Engineer: The target is the DNA polymerase beta domain protein region, with this sequence: MQAIKEQNLKEQVFEFLKTHKDELYEKFGVLHGGFFGSVAKGKEKENSDIDIYVEIEYSRIDLNAYLELIEYLEKAFKRKVDIITSNQLKHMRNHYKQNIIKNEIIHVF

The starting minibinder is: RPSPRMARLADALASGFDRYGLRKLRRFIKDRLEVHEAPEGSGKYSPEEREEAREDLKVLYRLLFQ

Predicted structure:
Amino acid sequence: MQAIKEQNLKEQVFEFLKTHKDELYEKFGVLHGGFFGSVAKGKEKENSDIDIYVEIEYSRIDLNAYLELIEYLEKAFKRKVDIITSNQLKHMRNHYKQNIIKNEIIHVF
Amino acid sequence: RPSPRMARLADALASGFDRYGLRKLRRFIKDRLEVHEAPEGSGKYSPEEREEAREDLKVLYRLLFQ
């Protein structure tokens, strides 16, 4: 008899990104991956979205692949996923929010 | 060149992290790709609409990756 052990969502996201980093690079050009927001802080609610941070090698992705990445992650986590790219964060004009996000990111790889 | 809708979206996203804005971004990308990739023979979109979508997609690519 095998009991299913529940991991909290933070651990699930961390482990998935860590164990799938090679596929994320090969399929979507993801150079660095992490997460932030309520899940990273351990404050998620039952239906909270997952906030993912990615640095992407630009020559490896087009806009269709970007949408496919979101769907890939949503399928894996069975939750809505929002992505912010390193370029979006770099150019965020609200420096107070920019710094909050930078400090929240748990960098997995 | 890029649509007024693209300019407003780009400004909103540059001003800060916003889940609502990110969802609008995803929907907007899907919409622009549908227009751009629709067969010319279908008659579904005018040449002007397709050109606008193409220009919007260039801006979106730059915003996200460059």

Analyst: All structures and binding effects here are computed predictions, not experimental measurements.

Engineer: With the start as the reference, what does F17Y+L33N do? Binder F17 rests against target F36 and I101, and L33 against target L63 and N64.

Analyst: It ranks far lower. Y17 keeps its contacts, adds target I84 and hydrogen bonds to D51. N33 hydrogen bonds to target N64 but leaves L63, so lost hydrophobic cover may be the cost.

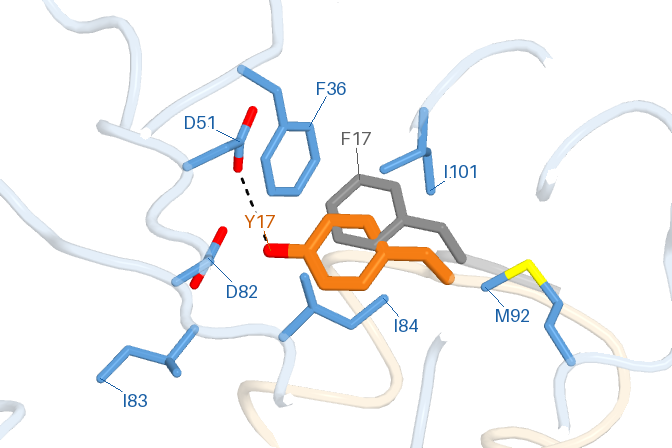
F17Y near target F36, D51 and I101, with the old side chain gray, the new one orange and target residues blue. Dashes in these pictures mark polar contacts in a single prediction; the text goes by what most predictions agree on, which may be fewer bonds.

Engineer: And F17Y+K30W? Binder K30 lies against target L67.

Analyst: The prediction is essentially unchanged, so the reference stays. Y17 again bonds to target D51, and W30 simply takes over the L67 contact. Tyrosine appears tolerable here, which points to L33N as the earlier problem.

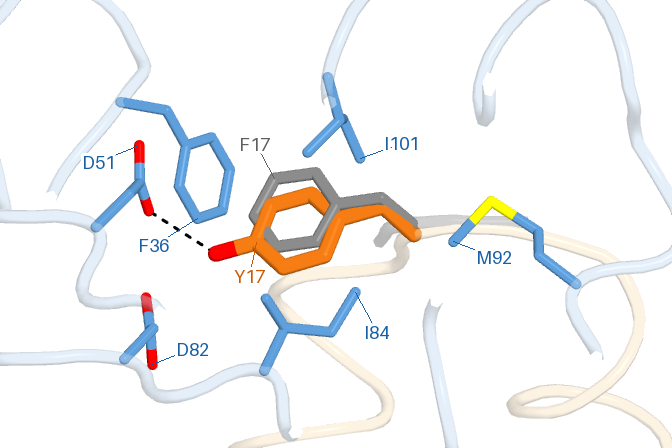
F17Y with target F36, D51 and I84.

Engineer: What about R23W+L57Y+L64I? Binder R23 forms salt bridges with target D49 and D82, L57 touches target L63, and L64 meets target Y66, T85 and Q88.

Analyst: That design is inferior by the score. W23 finds no lasting partner, while Y57 stays on target L63. I64 keeps target Y66 and a backbone bond to T85, but no longer packs against T85 or Q88. Lost charge pairing and a looser fit could both matter.

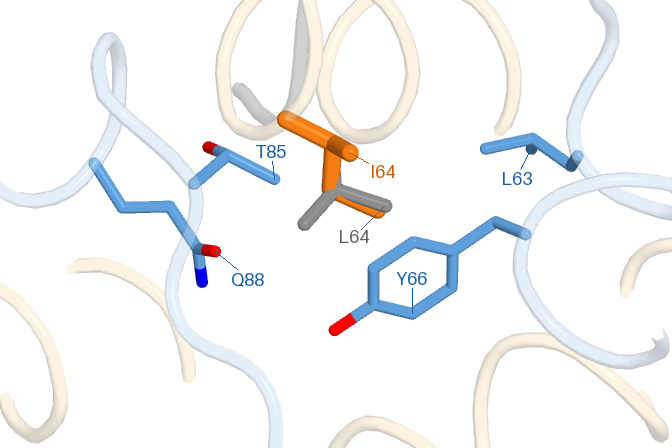
L64I with target Y66, T85 and Q88.

Engineer: How does L33Y+L57F fare? Both binder leucines touch target L63, and L33 also meets N64.

Analyst: It comes out behind in the prediction. Both rings keep those contacts and Y33 adds bonds to the target backbone, but binder E37 loses its hydrogen bond to target N64. The rings may be too bulky for this patch.

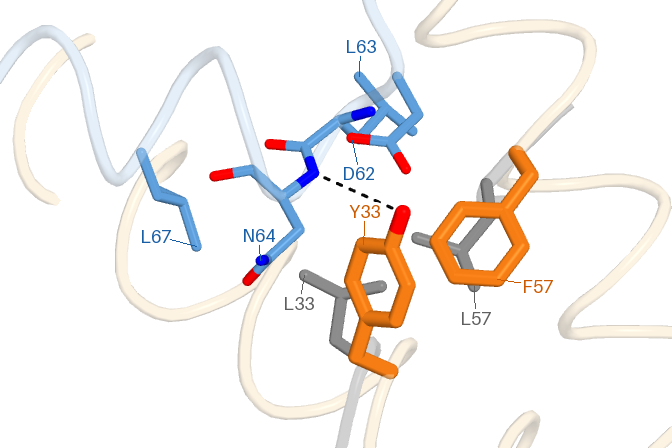
L33Y and L57F around target L63 and N64.

Engineer: Take D11A+A14E, in the first helix. Both old residues make backbone bonds to target R93, and D11 also pairs with its charge.

Analyst: The pair is predicted to be tolerated, with no gain, and is not kept. A11 only grazes target R93, while E14 retains the backbone bond and lies against the arginine. Either D11's salt bridge is dispensable or E14 compensates.

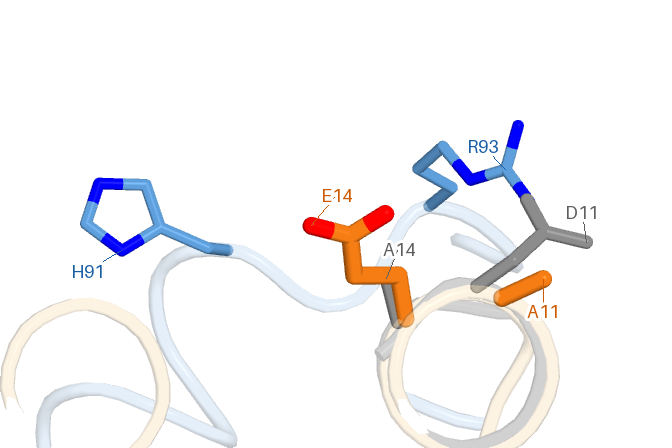
A14E and D11A near target H91 and R93.

Engineer: What of S15E+L22F? Binder S15 just brushes target M92, R93 and N94, and L22, in the second helix, touches target D82.

Analyst: This is superior by the score and becomes the reference. E15 forms a salt bridge with target R93, and F22 reaches target I70 and I83 while keeping D82. Charge pairing and fuller hydrophobic packing are both plausible gains, though their shares cannot be separated.

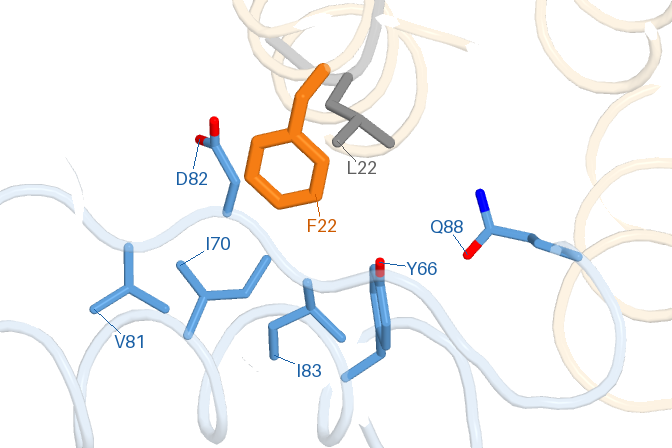
L22F with target I70, D82 and I83.

Engineer: On that background, E37R+L60Y? Binder E37 hydrogen bonds to target N64, and L60 touches target L63.

Analyst: It ranks lower. Both new residues keep those interactions, so the local contacts explain little. Elsewhere, binder F22 slips off target I70 and L33 off target N64, perhaps reflecting a shifted helix.

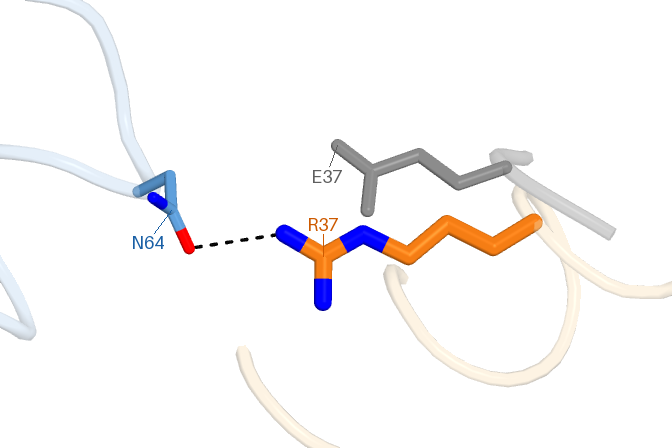
E37R beside target N64.

Engineer: Consider R26E+R62L+Q66T. Binder R26 lies on target I70 and pairs with E74, R62 bonds through its backbone to target N87, and Q66 touches and hydrogen bonds to target Y58.

Analyst: The set is predicted to be severely damaging. E26 puts a negative charge beside target E74, probably turning attraction into repulsion. L62 keeps the backbone bond, but T66 loses the bond to target Y58, and binder A14 and E15 lose their bonds to target R93.

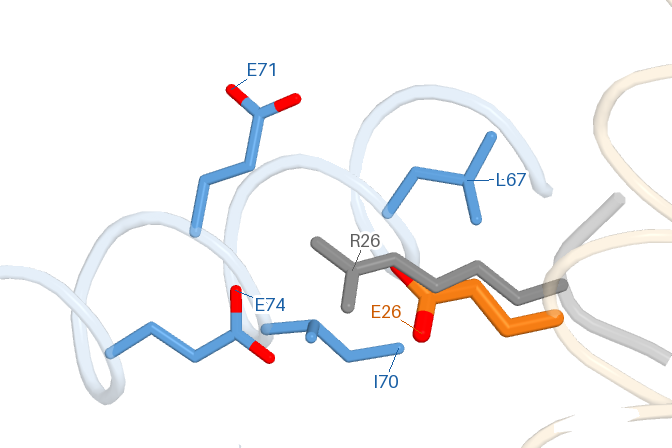
R26E with target I70, E71 and E74.

Engineer: And I29L+L33Y+F65Q? Binder I29 covers target L63, Y66 and L67, and L33 meets L63 and N64. Binder F65 sits among target I56, I61, L63, Y66 and T85.

Analyst: It falls far behind, and the prediction gives no reliable placement, so new contacts cannot be read. A polar glutamine in F65's largely hydrophobic pocket is a reasonable suspect, but all the swaps alter the packing around target L63.

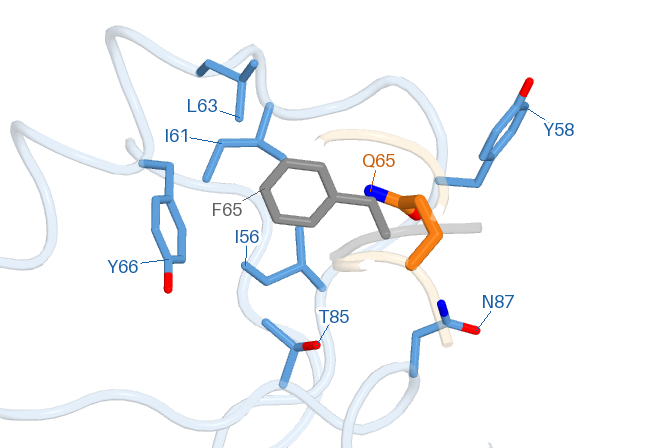
F65Q, laid onto the earlier design's pose, with target I56, I61, L63 and Y66.

Engineer: What happens with K30D+E37R+F65A? The old residues contact target L67, N64 and that same pocket, respectively.

Analyst: The result is greatly inferior by the score. D30 hardly reaches target L67, R37 still bonds to N64, and A65 touches only target Y58 and I61. Binder L33 loses its packing too. Alanine probably leaves much of the pocket empty.

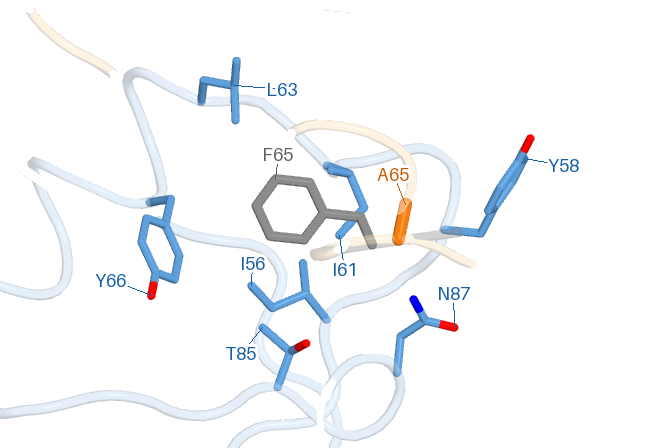
F65A with target I56, Y58, I61 and Y66.

Engineer: How about G16M+L63S+L64H? Binder G16 skims target M92 and K97, and binder L63 makes a backbone bond to target N87. L64 packs against target Y66 and Q88, with a backbone bond to T85.

Analyst: That ranks much lower. M16 and S63 hold no stable contact. H64 keeps T85 and hydrogen bonds to target Q88, but leaves Y66, and binder A14 and E15 lose their bonds to target R93. A new polar bond seems poor compensation for these losses.

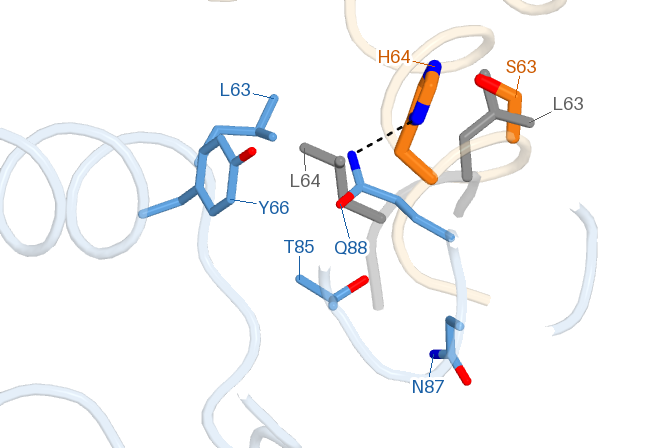
L64H and L63S with target Y66, T85, N87 and Q88.

Engineer: And F22I+L63M+L64Y? Binder F22 spans target I70, D82 and I83, while binder L63 and L64 contact target N87, Y66, T85 and Q88.

Analyst: These swaps are predicted to be highly damaging. I22 retains only target D82, and M63 loses N87. Y64 keeps the leucine's partners, but binder R62 also loses its bond to target N87. Shorter reach at 22 and a disturbed third helix may both contribute.

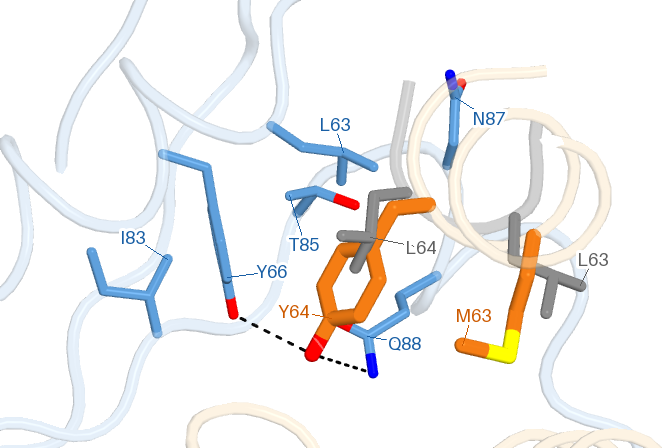
L64Y and L63M with target Y66, T85, N87 and Q88.

Engineer: What does F22R+E37Y+L57I give? Besides F22's contacts, this involves binder E37's bond to target N64 and L57's packing on target L63.

Analyst: It comes out behind. R22 gains a salt bridge with target D82 but gives up I70 and I83. Y37 scarcely meets target N64, and I57 stays on L63. The charge pair may be worth less than the ring's hydrophobic contacts.

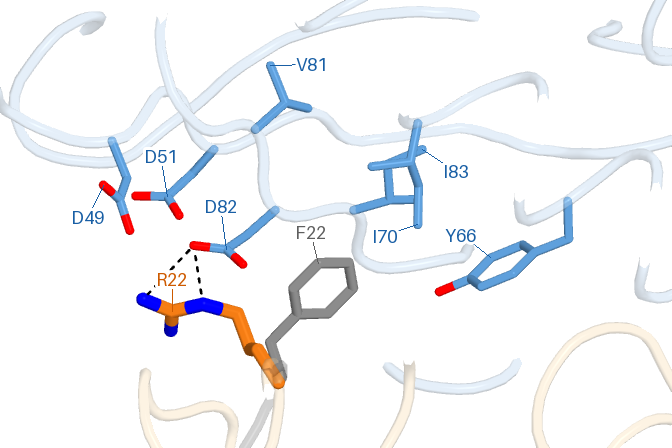
F22R with target I70, D82 and I83.

Engineer: Suppose the combination is R19H+F22R+Y61I. Binder R19 pairs with target D49, F22 is as before, and Y61 bonds to the backbone of target S59 and I61.

Analyst: This too ranks lower. H19 loses its partner, and binder I61 trades the hydrogen bonds for contact with target L63. R22 again reaches only D82, consistent with that site favoring a ring, though the other losses cloud the comparison.

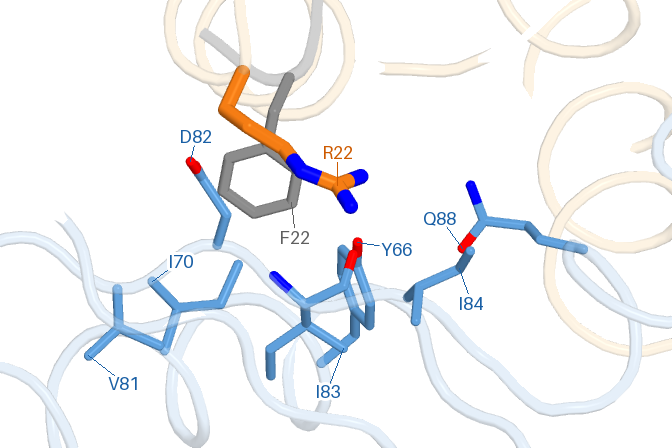
F22R with target I70, V81, D82 and I83.

Engineer: And F17Y+E37R? In this reference, binder F17 has no persistent target contact, and E37 bonds to target N64.

Analyst: It is inferior by the score. Y17 packs against target F36, I83, I84 and I101 and bonds to the I83 backbone, while R37 touches N64 without a hydrogen bond. Every design with E37R ranks lower, making it a suspect, though it never appears alone.

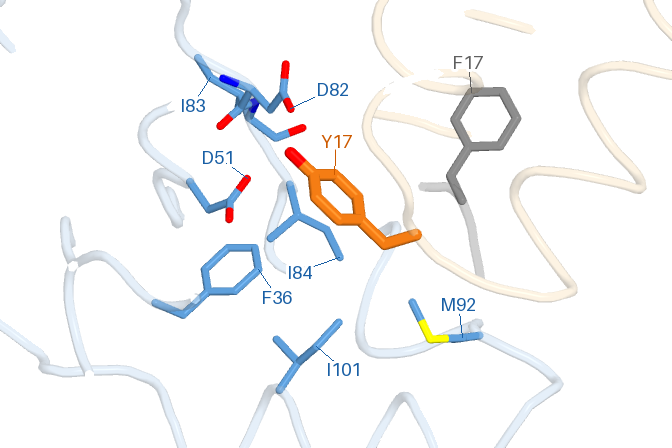
F17Y with target F36, I83, I84 and I101.

Engineer: What about A14S+G16S+E55A? Binder A14 touches target R93 and bonds to its backbone, G16 skims target M92 and K97, and E55 has no regular partner on the target.

Analyst: The set is predicted to be advantageous and becomes the reference. S14 keeps the backbone bond, S16 only brushes target M92, N94 and K97, and A55 stays out of contact. Binder L63 gains packing on target Q88, but these small differences do not really explain the improvement.

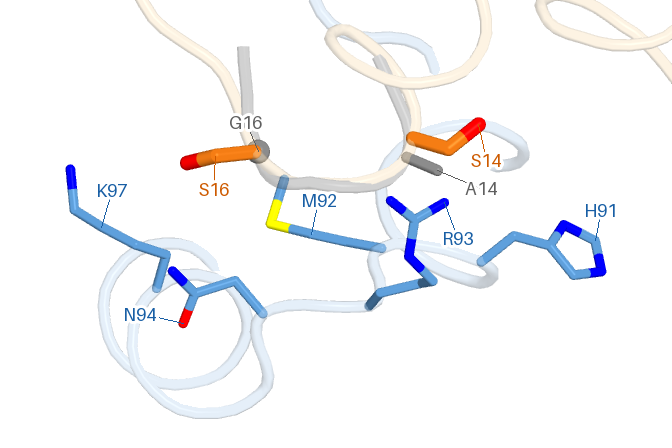
A14S and G16S near target M92, R93, N94 and K97.

Engineer: From there, F17W+F22S? Binder F17 now rests on target F36, D82, I83 and I84, and F22 on I70, D82 and I83.

Analyst: It lands far behind in the prediction. W17 adds target M92, while S22 hydrogen bonds to D82 but abandons I70 and I83. Binder D11, S14 and E15 each lose a bond to target R93. Lost packing at 22 is a likely cost, and tryptophan may also displace the first helix.

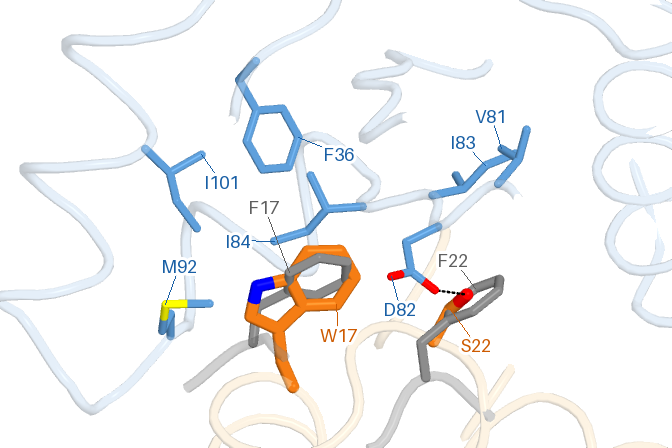
F17W and F22S with target F36, D82, I83 and M92.

Engineer: And D11E+S14K+S16R? Binder D11 has a salt bridge to target R93, both D11 and S14 make backbone bonds to it, and S16 lightly touches M92, N94 and K97.

Analyst: The design ranks far lower. E11 keeps the salt bridge and K14 touches target R93, but both backbone bonds disappear, as does binder E15's to target N94. R16 finds no stable partner. Long, positive side chains near target R93 and K97 plausibly push this segment away.

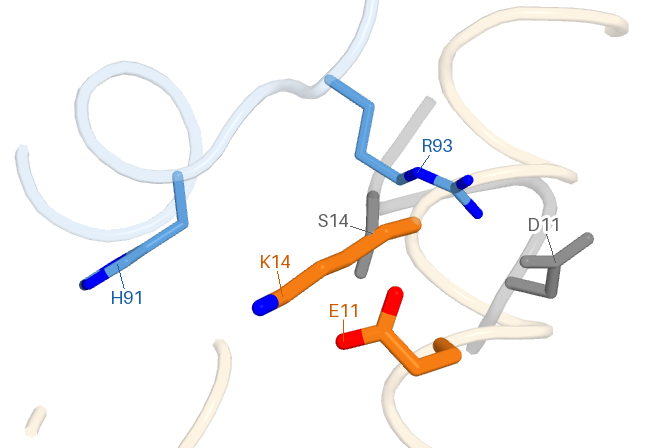
S14K and D11E near target H91 and R93.

Engineer: Which design is best overall?

Analyst: The one carrying A14S+S15E+G16S+L22F+E55A. It ranks far higher than the start, with a confidently predicted interface. Its sequence is: RPSPRMARLADALSESFDRYGFRKLRRFIKDRLEVHEAPEGSGKYSPEEREEARADLKVLYRLLFQ

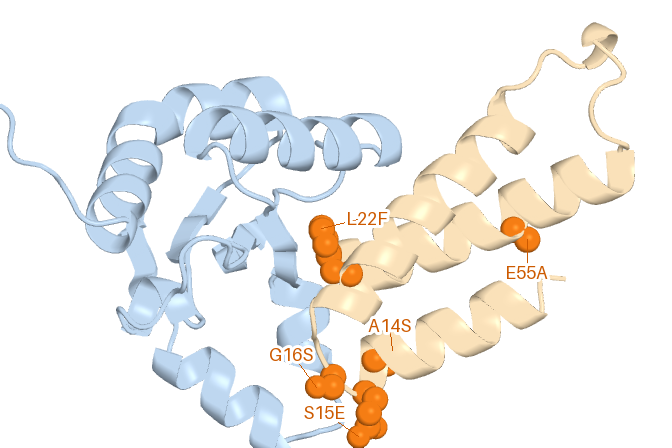
The whole final complex, with the target pale blue, the binder pale orange and side chains that differ from the start as orange spheres.

Engineer: What does this target want from a binder?

Analyst: The predictions favor hydrophobic side chains that fit closely, though the swaps come in groups, so individual roles are inferred. Binder F22 covers target I70 and I83, F17 rests by target F36 and I84, and F65 fills the pocket of target I56, I61, L63 and Y66. Aliphatic residues at binder 29, 33, 57 and 64 complete the cover of target L63, Y66 and L67.

Around that, they favor matched charges: acids at binder 11 and 15 for target R93, and arginines at 23 and 26 for target D49 and E74. Binder E37 and Y61 supply hydrogen bonds, small residues suit 14 and 16, and the backbone of 62 to 64 bonds to target N87 and T85.

They argue against small or polar replacements at binder 22 and 65, replacing the leucines at 33 and 64, an acid facing target E74, and long basic residues near target R93. An added hydrogen bond or salt bridge is not expected to make up for lost hydrophobic packing.